# Reshaping a nanobody interface against a Thermoprotei N-acetyltransferase domain protein

The starting design is a 114-residue nanobody (VHH) that sits against an N-acetyltransferase domain-containing protein from Thermoprotei, mainly through its CDR2 and CDR3 loops. All structures and effects described here come from computational assessment of the interface, not from experiment.

Target sequence: MESLEEDSSSLLKVRVRIATPTDKLAVVRILRKSFTGSYRYWSIRDMDETLVLVAELGNRVVGVAEVYTSFVEGYGKVGVVYFLAVDREYRGMGIGRTLVLEAEKLFKRERCLYSAASTVASNTASQRLFRSLGYSLFTRENRVYWDLVDALSAYEDDVVMAKKL

Starting nanobody: QVQLVETGGGLVQPGGSLRLSCTASGFNLGAGIMTWYRQAPGKQRELVAVIYSQFDLNNYTDSVRGRFTISRDNTKNMVYLQMNSLKPEDTAVYYCNVWYYDSWGQGTQVTVSS

Predicted complex (target, then binder):
């Protein structure tokens, strides 16, 4: 039994785990609130073809990442953070950062050489997050964007973000 | 369309073992998430095990953890459920499915009887 210490034992901790089918409603709820249009459609449709990670505070699911791997000539095995969504009321608590770091651990275990994601130019929050985690950003003017866009399914996105693992 | 065929059920004594097999045509098992569910008479269908095809990961409901093992063979497009130390409460029709898919095959009956 751990007693309550004034500073350390009362802090809520973000825990990341692999989703199970019982998380389906909570995951869909976050995705629907986070995305519109084609992003909403694909984020929900592709849940059964990606590994879904959930972030919890207490017993509440507050964040989602959908990840997969793909082989890319010239890059080897690339881990892809396909969709990343944090419940709006829980943003600013490092949940997105924690989800990406846990995905990177899985990618390293799967022997991925790179971790990559993509987003639109107007999504500066996502770009700042990935840059803070050591990702380099590439626009359509850069060869890296075109090298990765197919594997990332990123044709509607303006920015590819990639990090050597 | 996804077509799901479960095999390998049967009658077994408590403590025995069975291996269930699942084939899923129209779905890429190498990319997807496959599940096993079971349904006992008069009860709701419940999750038993899940396998995440792109990662060497799986998970189980608490009542079967340590006794059941989910696995896959991508060369045969098959998913398996190895069931050891079977108990009467494991008696059910067992179904495989895709994580998001709402259609079901006929299942395979497992009966554990002393």
């Amino acid at each position: 039994m751990e007693s309550l210490e004034e500073d350390s034992s009362s802090l809520l901790k973000v825990r990341v785990r692999i989703a199970t089918p019982t998380d389906k409603l909570a995951v869909v709820r976050i995705l629907r609130k986070s995305f519109t249009g084609s992003y909403r459609y694909w984020s929900i449709r592709d849940m059964d073809e990606t590994l879904v990670l959930v972030a919890e505070l207490g017993n509440r699911v507050v964040g989602v990442a959908e990840v997969y791997t793909s082989f890319v000539e010239g890059y080897g095995k690339v881990g892809v953070v396909y969709f990343l969504a944090v419940d709006r009321e829980y943003r600013g608590m490092g949940i997105g950062r924690t989800l990406v770091l846990e995905a990177e651990k899985l990618f390293k275990r799967e022997r991925c050489l790179y971790s990559a994601a993509s987003t639109v130019a107007s999504n500066t929050a996502s770009q700042r997050l990935f840059r803070s985690l050591g990702y380099s950003l590439f626009t359509r003017e850069n060869r890296v964007y075109w090298d990765l866009v197919d594997a990332l399914s990123a044709y509607e996105d303006d920015v590819v973000m990639a990090k050597k693992l | 369309q996804v077509q799901l065929v479960e095999t390998g059920g049967g009658l077994v004594q408590p403590g025995g073992s069975l291996r269930l097999s699942c084939t899923a045509s129209g779905f890429n098992l190498g990319a997807g998430i496959m599940t096993w569910y079971r349904q006992a008479p008069g009860k709701q269908r419940e999750l038993v095990a899940v396998i995440y095809s792109q990662f060497d990961l799986n998970n189980y409901t608490d009542s079967v953890r340590g006794r059941f093992t989910i696995s896959r063979d991508n060369t045969k497009n098959m998913v398996y459920l190895q069931m050891n130390s079977l108990k009467p409460e494991d008696t059910a029709v067992y179904y495989c499915n895709v994580w998001y898919y709402d259609s079901w095959g006929q299942g395979t009956q497992v009966t554990v009887s002393s």

Residues are numbered sequentially along each chain, not by an antibody scheme, and every mutation is in the nanobody.

In CDR2, Phe55 lies among target Leu51, Val67, Tyr68, Thr69, Phe107 and Glu110, where strands meet a helix. Tyr52 rests on target Ile18 and Leu51 and hydrogen-bonds to the backbone of target Ala19. Gln54 bonds to the backbone of target Glu49 and Thr69, and the backbone of Asp56 bonds to target Glu110.

In CDR3, Trp99 covers target Ala19, Thr20, Pro21, Met47 and Asp48. Val98 and Tyr100 also meet target Asp48, and Tyr100 reaches target Lys24. Framework Leu47 leans on target Pro21. This design is the first running best.

## Trial 1: Tyr52Gly + Phe55Met + Asp56Thr + Leu57Tyr

These four CDR2 mutations are predicted to be harmful together, and the starting design stays. The variant has no reliable pose, so only its former contacts can be examined. Glycine removes the ring that lay on target Ile18 and Leu51, while methionine replaces the rigid Phe55 ring with a flexible chain. Either loss could matter, but the trial cannot separate them.

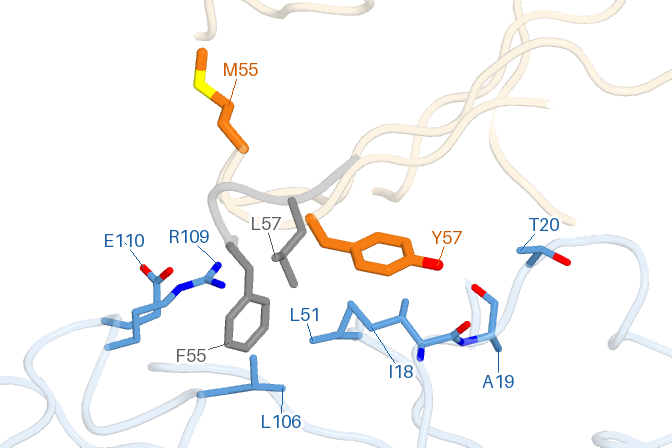
Phe55Met and Leu57Tyr are overlaid on the earlier pose near target Ile18, Leu51 and Leu106, with old side chains gray, new ones orange and target residues blue. The close-ups each come from a single predicted structure, whose polar contacts are dashed; some don't hold up in repeat predictions, and the text doesn't count them.

## Trial 2: Tyr52Phe + Phe55Ile + Asp56Leu + Leu57Phe

The modelled interface deteriorates, and the set is dropped. All four new side chains are hydrophobic, yet no dependable placement emerges. Phe52 lacks the hydroxyl that bonded to the backbone of target Ala19, and branched Ile55 has a very different shape from a flat ring. Hydrophobicity alone appears insufficient here.

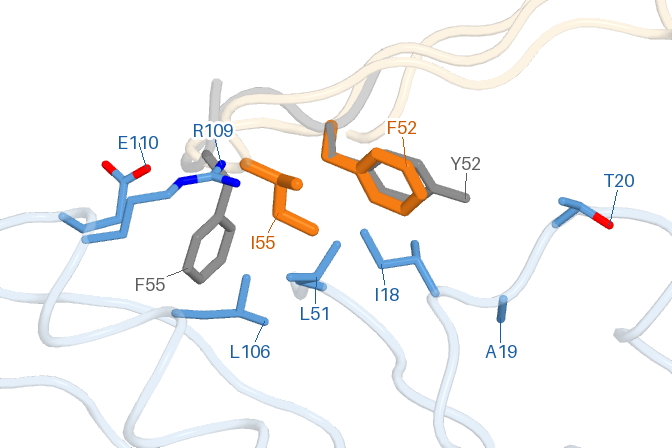
Phe55Ile and Tyr52Phe are overlaid on the earlier pose beside target Ile18, Ala19, Leu51 and Glu110.

## Trial 3: Ala31Tyr

This CDR1 mutation is predicted to be harmless but brings no gain, so it is not kept. Alanine only grazes target Asp48, Glu49 and Thr50, and tyrosine only grazes the first two. The backbone of nanobody Tyr100 gains a hydrogen bond to target Asp48, but the new ring finds little to lie against.

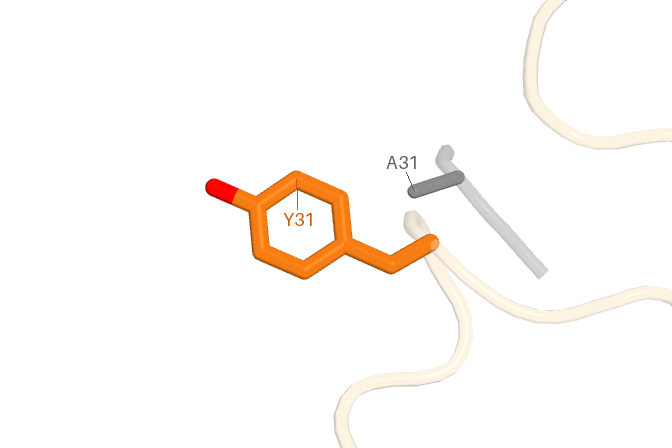
Ala31Tyr is shown with no target residue close enough to be drawn.

## Trial 4: Phe27Glu + Ala31Val + Asp56Gly + Asp102Phe

Computed binding goes down, and the running best is unchanged. Nanobody positions 27, 31 and 102 had only marginal contacts, and Asp56 bonded through its backbone, so the old contacts do not readily explain why the pose becomes uncertain. Glu27 may bring negative charge too near target Asp48 and Glu49, or Gly56 may loosen CDR2.

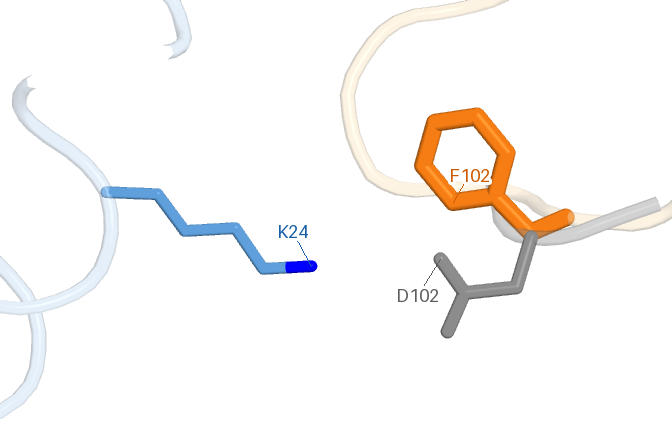
Asp102Phe is overlaid on the earlier pose next to target Lys24.

## Trial 5: Leu57Val + Trp99Tyr

The pair comes out behind in the prediction and is discarded. Leu57 was at the edge of the interface, whereas Trp99 spanned the target's Ala19 to Pro21 stretch and its Met47 and Asp48. A smaller ring with a polar tip may suit that surface less well, although no trustworthy pose is obtained and Val57 could share the responsibility.

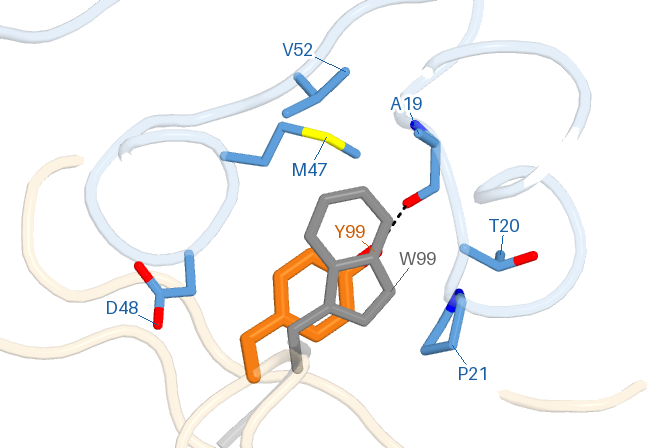
Trp99Tyr is shown with target Ala19, Thr20, Pro21, Met47, Asp48 and Val52.

## Trial 6: Phe55Leu

This single mutation is predicted to be harmful, and Phe55 stays. The model can no longer place the nanobody with confidence. Leucine is still hydrophobic, but it is shorter and not flat, so it probably cannot fill the space between target Leu51, Val67 and Phe107 as the ring does. This result isolates position 55, which may also account for part of the losses in trials 1 and 2.

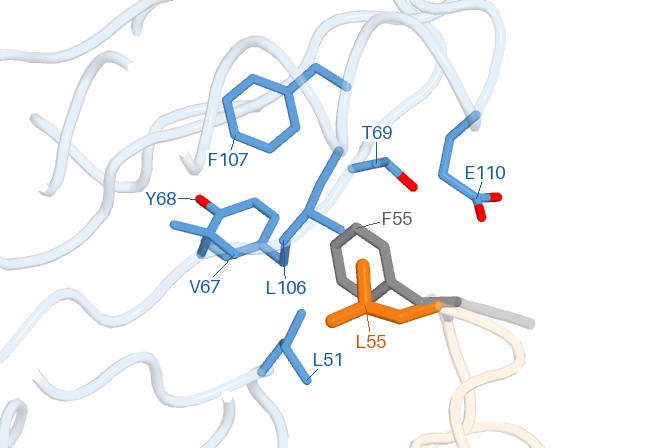
Phe55Leu is overlaid on the earlier pose among target Leu51, Val67, Tyr68, Phe107 and Glu110.

## Trial 7: Ile33Tyr

Computed binding stays about level, and the mutation is not adopted. In CDR1, Ile33 only brushed the target. Tyr33 lies against target Ile18, bonds to the backbone of target Ala19 and makes a backbone-to-backbone hydrogen bond with target Asp48. Meanwhile, nanobody Gln54 loses its bond to target Glu49, and nanobody Tyr100 exchanges packing on target Asp48 for a backbone bond. The gains and losses seem to cancel.

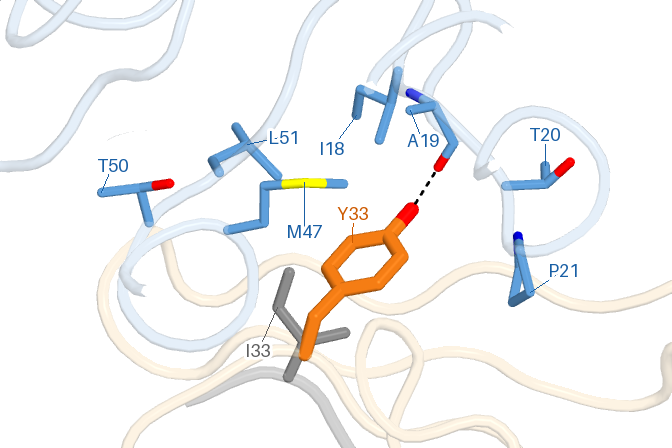
Ile33Tyr is shown with target Ile18, Ala19, Met47, Thr50 and Leu51.

## Trial 8: Tyr100Trp

The modelled interface improves greatly, and this variant becomes the running best. In CDR3, Tyr100 met only target Lys24 and Asp48. Trp100 nestles against target Ala19, Thr20, Pro21, Lys24, Met47 and Val52. Its indole NH bonds to the backbone of target Met47, and its own backbone bonds to target Lys24. The double ring appears to fill a recess that tyrosine left unused, while anchoring itself with a directional bond.

Elsewhere in the nanobody, Trp99 gives up target Asp48 and bonds to the backbone of target Ala19. Leu57 settles onto target Leu106, and Gln54 loses its bond to target Glu49.

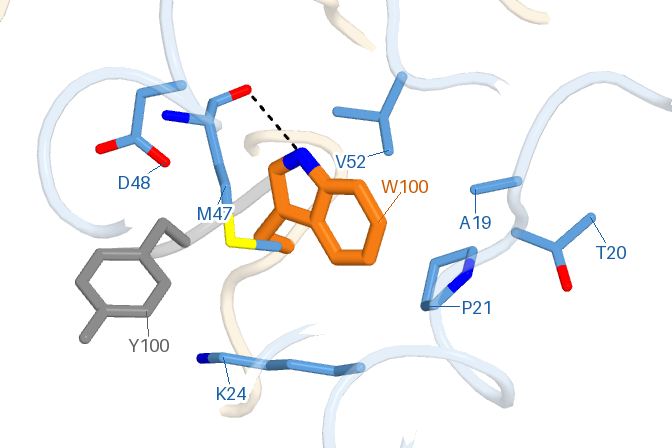
Tyr100Trp is shown with target Ala19, Thr20, Pro21, Lys24, Met47, Asp48 and Val52.

## Trial 9: Ala31Val + Gly32Leu + Phe55Tyr + Tyr101Arg

Computed binding falls sharply, so the Trp100 design remains the running best. No convincing pose survives. Of the four replaced residues, Phe55 had by far the most extensive contacts, and tyrosine would push a hydroxyl into its largely nonpolar pocket. That is a plausible cause, but the other mutations are not excluded.

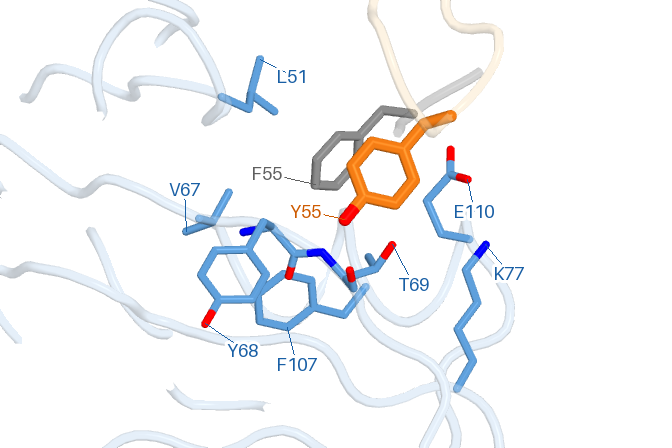
Phe55Tyr is overlaid on the earlier pose among target Leu51, Val67, Thr69, Lys77, Phe107 and Glu110.

## Trial 10: Gly32Asp + Trp99Asp

This pair is predicted to be very harmful and is left behind. The complex has no settled pose. Asp99 trades the ring on target Thr20 and Pro21 for a small charged group, and Asp32 adds a carboxylate where glycine skimmed target Asp48. Lost packing and charge repulsion are both reasonable explanations.

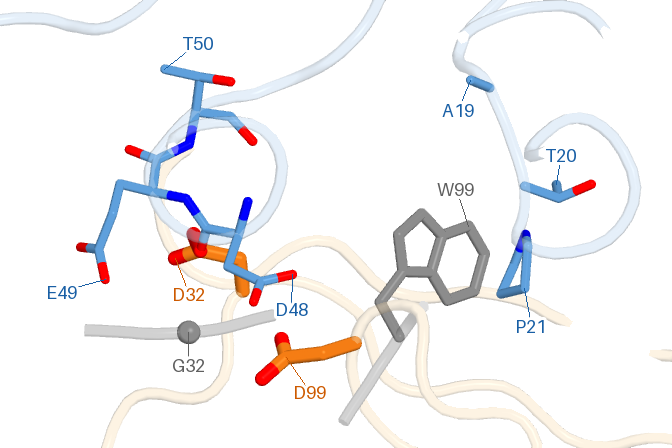
Trp99Asp and Gly32Asp are shown with target Ala19 to Pro21 and Asp48 to Thr50.

## Trial 11: Phe55Ala

The variant comes out far behind in the prediction and is not kept. A methyl group cannot span the pocket lined by target Leu51, Val67 and Phe107, and the pose again becomes unreliable. Even with nanobody Trp100 in place, the interface seems to depend on the Phe55 ring.

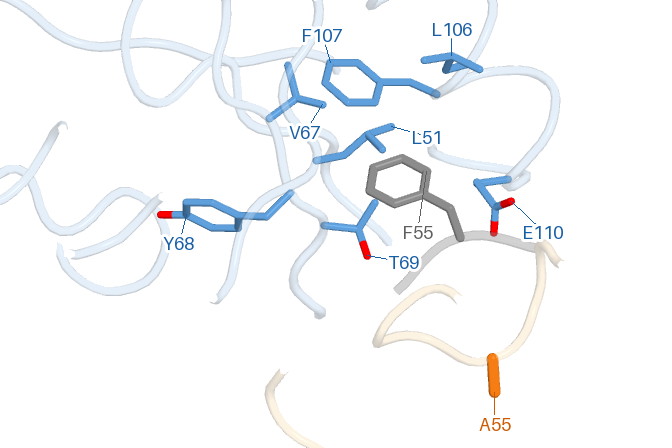
Phe55Ala is overlaid on the earlier pose among target Leu51, Val67, Leu106, Phe107 and Glu110.

## Trial 12: Trp99Phe

The mutation is predicted to be harmless, with no clear advantage, so Trp99 is retained. Phenylalanine keeps the packing on target Thr20 and Pro21 but cannot bond to the backbone of target Ala19. Nanobody Leu57 also slips off target Leu106. With Trp100 alongside, a nonpolar ring apparently suffices at position 99, and the hydrogen bond is dispensable.

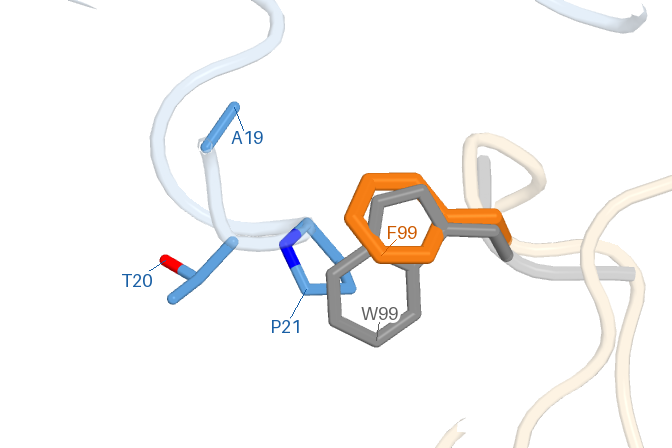
Trp99Phe is shown beside target Ala19, Thr20 and Pro21.

## Trial 13: Asp56Ser + Tyr101Asp

Computed binding goes up, and both mutations enter the running best. Ser56 keeps the backbone hydrogen bond to target Glu110. In CDR3, Tyr101 only grazed target Asp48, and Asp101 makes no lasting contact. No new contact at either position explains the gain. Removing a negative charge beside target Glu110 may relieve repulsion, but neither mutation is tested alone.

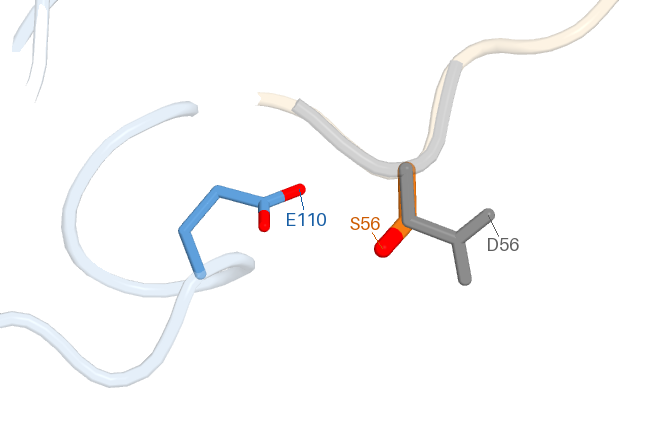
Asp56Ser is shown next to target Glu110.

## Trial 14: Ala31Arg + Gly32Phe

This CDR1 pair comes out ahead in the prediction and is carried forward. Arg31 lies against target Glu49, as alanine did, and Phe32 covers target Asp48 and Glu49 where glycine hardly reached. The ring adds contact surface, and arginine's positive charge should suit this acidic loop, although no salt bridge is seen. The benefit cannot be divided between them.

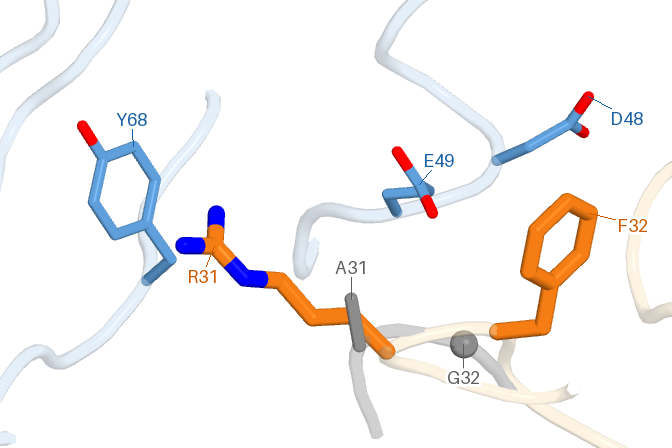
Ala31Arg and Gly32Phe are shown with target Asp48, Glu49 and Tyr68.

## Trial 15: Arg31Tyr + Leu57Arg + Trp99Gly + Trp100Tyr

The modelled interface deteriorates severely, and the trial 14 design stands. No credible pose remains. Tyr100 reverses the large gain of trial 8, and Gly99 removes the neighbouring ring from target Thr20 and Pro21. Arg57 also puts a charge where leucine lay on target Leu51 and Leu106. Several losses probably add up.

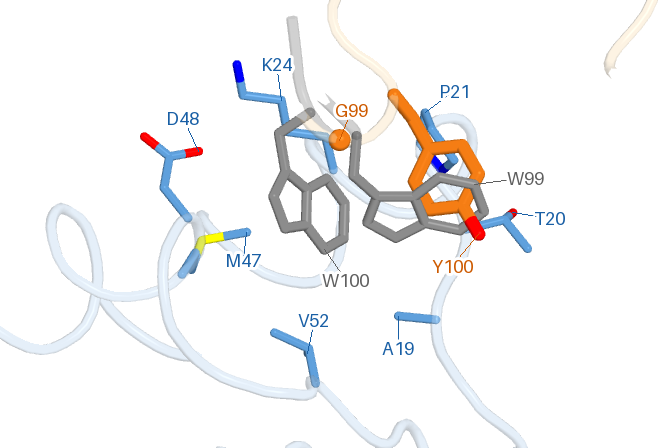
Trp100Tyr and Trp99Gly are overlaid on the earlier pose near target Ala19 to Pro21, Lys24, Met47 and Val52.

## Trial 16: Ile33Leu + Tyr52Asn + Phe55Leu + Leu57Phe

These mutations are predicted to be strongly harmful, and none is kept. The nanobody's placement is again uncertain. Phe55Leu was already unfavorable alone, and Tyr52Asn takes a second ring away from target Leu51. Stripping both from this hydrophobic patch is a likely cause, while the effects of Leu33 and Phe57 remain unknown.

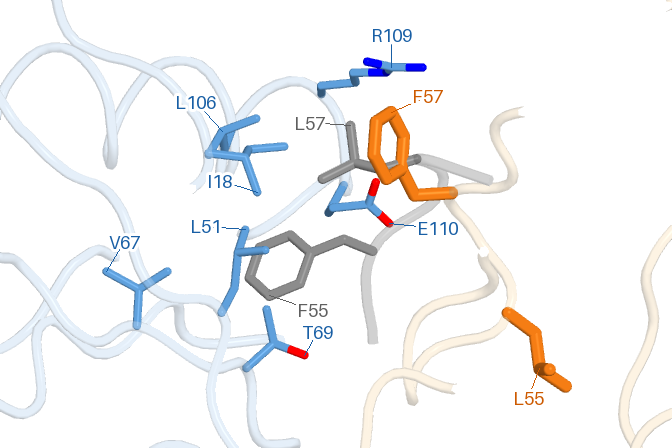
Phe55Leu and Leu57Phe are overlaid on the earlier pose near target Leu51, Val67, Leu106 and Glu110.

## Trial 17: Ile33Ser + Gln54Thr + Leu57Met + Trp99Phe

The modelled interface improves, and all four mutations join the running best. Where Ile33 made only glancing contact, Ser33 bonds backbone to backbone with target Asp48 and through its hydroxyl to the backbone of target Thr50. Gln54 reached only the backbone of target Thr69, whereas Thr54 packs against that residue and bonds to both its backbone and its side chain.

Met57 gives up leucine's packing on target Leu51 and Leu106 but makes a backbone bond to target Glu110. Phe99 stays on target Thr20 and Pro21, again without the bond to target Ala19. Nanobody Arg31 and Ser53 both gain bonds to the backbone of target Glu49, and Ser53 also rests on target Thr50. The short hydroxyl-bearing side chains may let the loops sit closer, though the improvement belongs to the whole set.

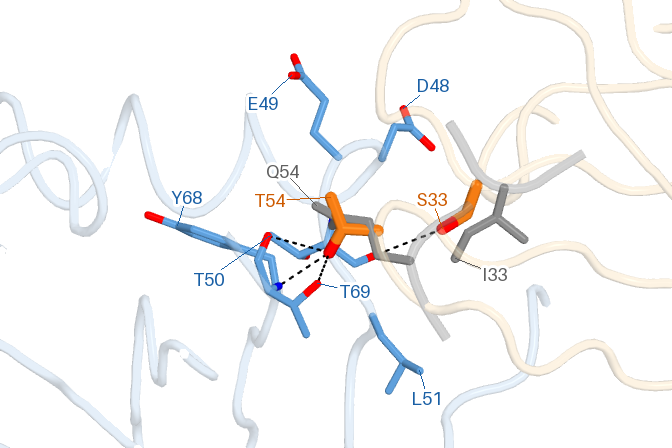
Gln54Thr and Ile33Ser are shown with target Asp48 to Leu51, Tyr68 and Thr69.

## The final design

The trial 17 variant is the overall best. It has a confidently modelled interface and comes out far ahead of the start in the prediction. It carries Ala31Arg + Gly32Phe + Ile33Ser + Gln54Thr + Asp56Ser + Leu57Met + Trp99Phe + Tyr100Trp + Tyr101Asp.

Final nanobody: QVQLVETGGGLVQPGGSLRLSCTASGFNLGRFSMTWYRQAPGKQRELVAVIYSTFSMNNYTDSVRGRFTISRDNTKNMVYLQMNSLKPEDTAVYYCNVFWDDSWGQGTQVTVSS

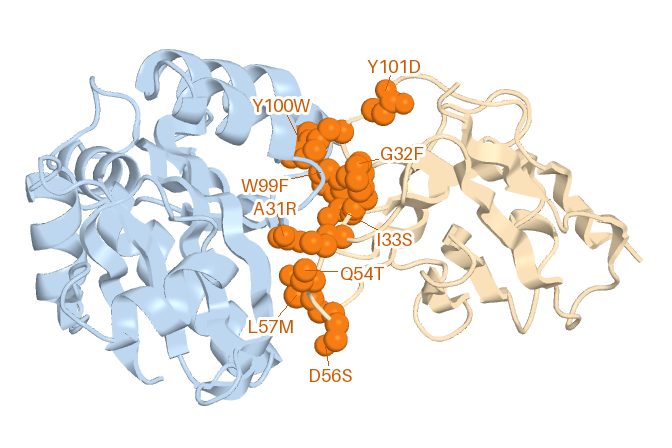
The whole final complex is shown with the target pale blue, the nanobody pale orange and the side chains that differ from the start as orange spheres.

## What this target wants from a binder

The predictions favor two aromatic anchors, both supported by single mutations. Nanobody position 55 needs phenylalanine in the pocket around target Leu51, Val67 and Phe107. Position 100 does best with tryptophan, which reaches target Pro21, Lys24 and Val52 and bonds to the backbone of target Met47. Beside these anchors, tryptophan or phenylalanine at 99 covers target Thr20 and Pro21, and Tyr52 covers target Ile18 and Leu51.

Around the anchors, the predictions favor small polar residues: Ser33 and Ser53 against the target's Asp48 to Thr50 loop, Thr54 against target Thr69, and Ser56 against target Glu110. Arg31 and Phe32 complete the cover of the acidic loop. The mutations among these are supported only in combination.

The clearest thing to avoid is replacing Phe55, since every variant that does so loses predicted binding. Shrinking Trp100, removing the ring at 52 or 99, and adding negative charge near target Asp48 and Glu49 also look unfavorable, though on less direct evidence.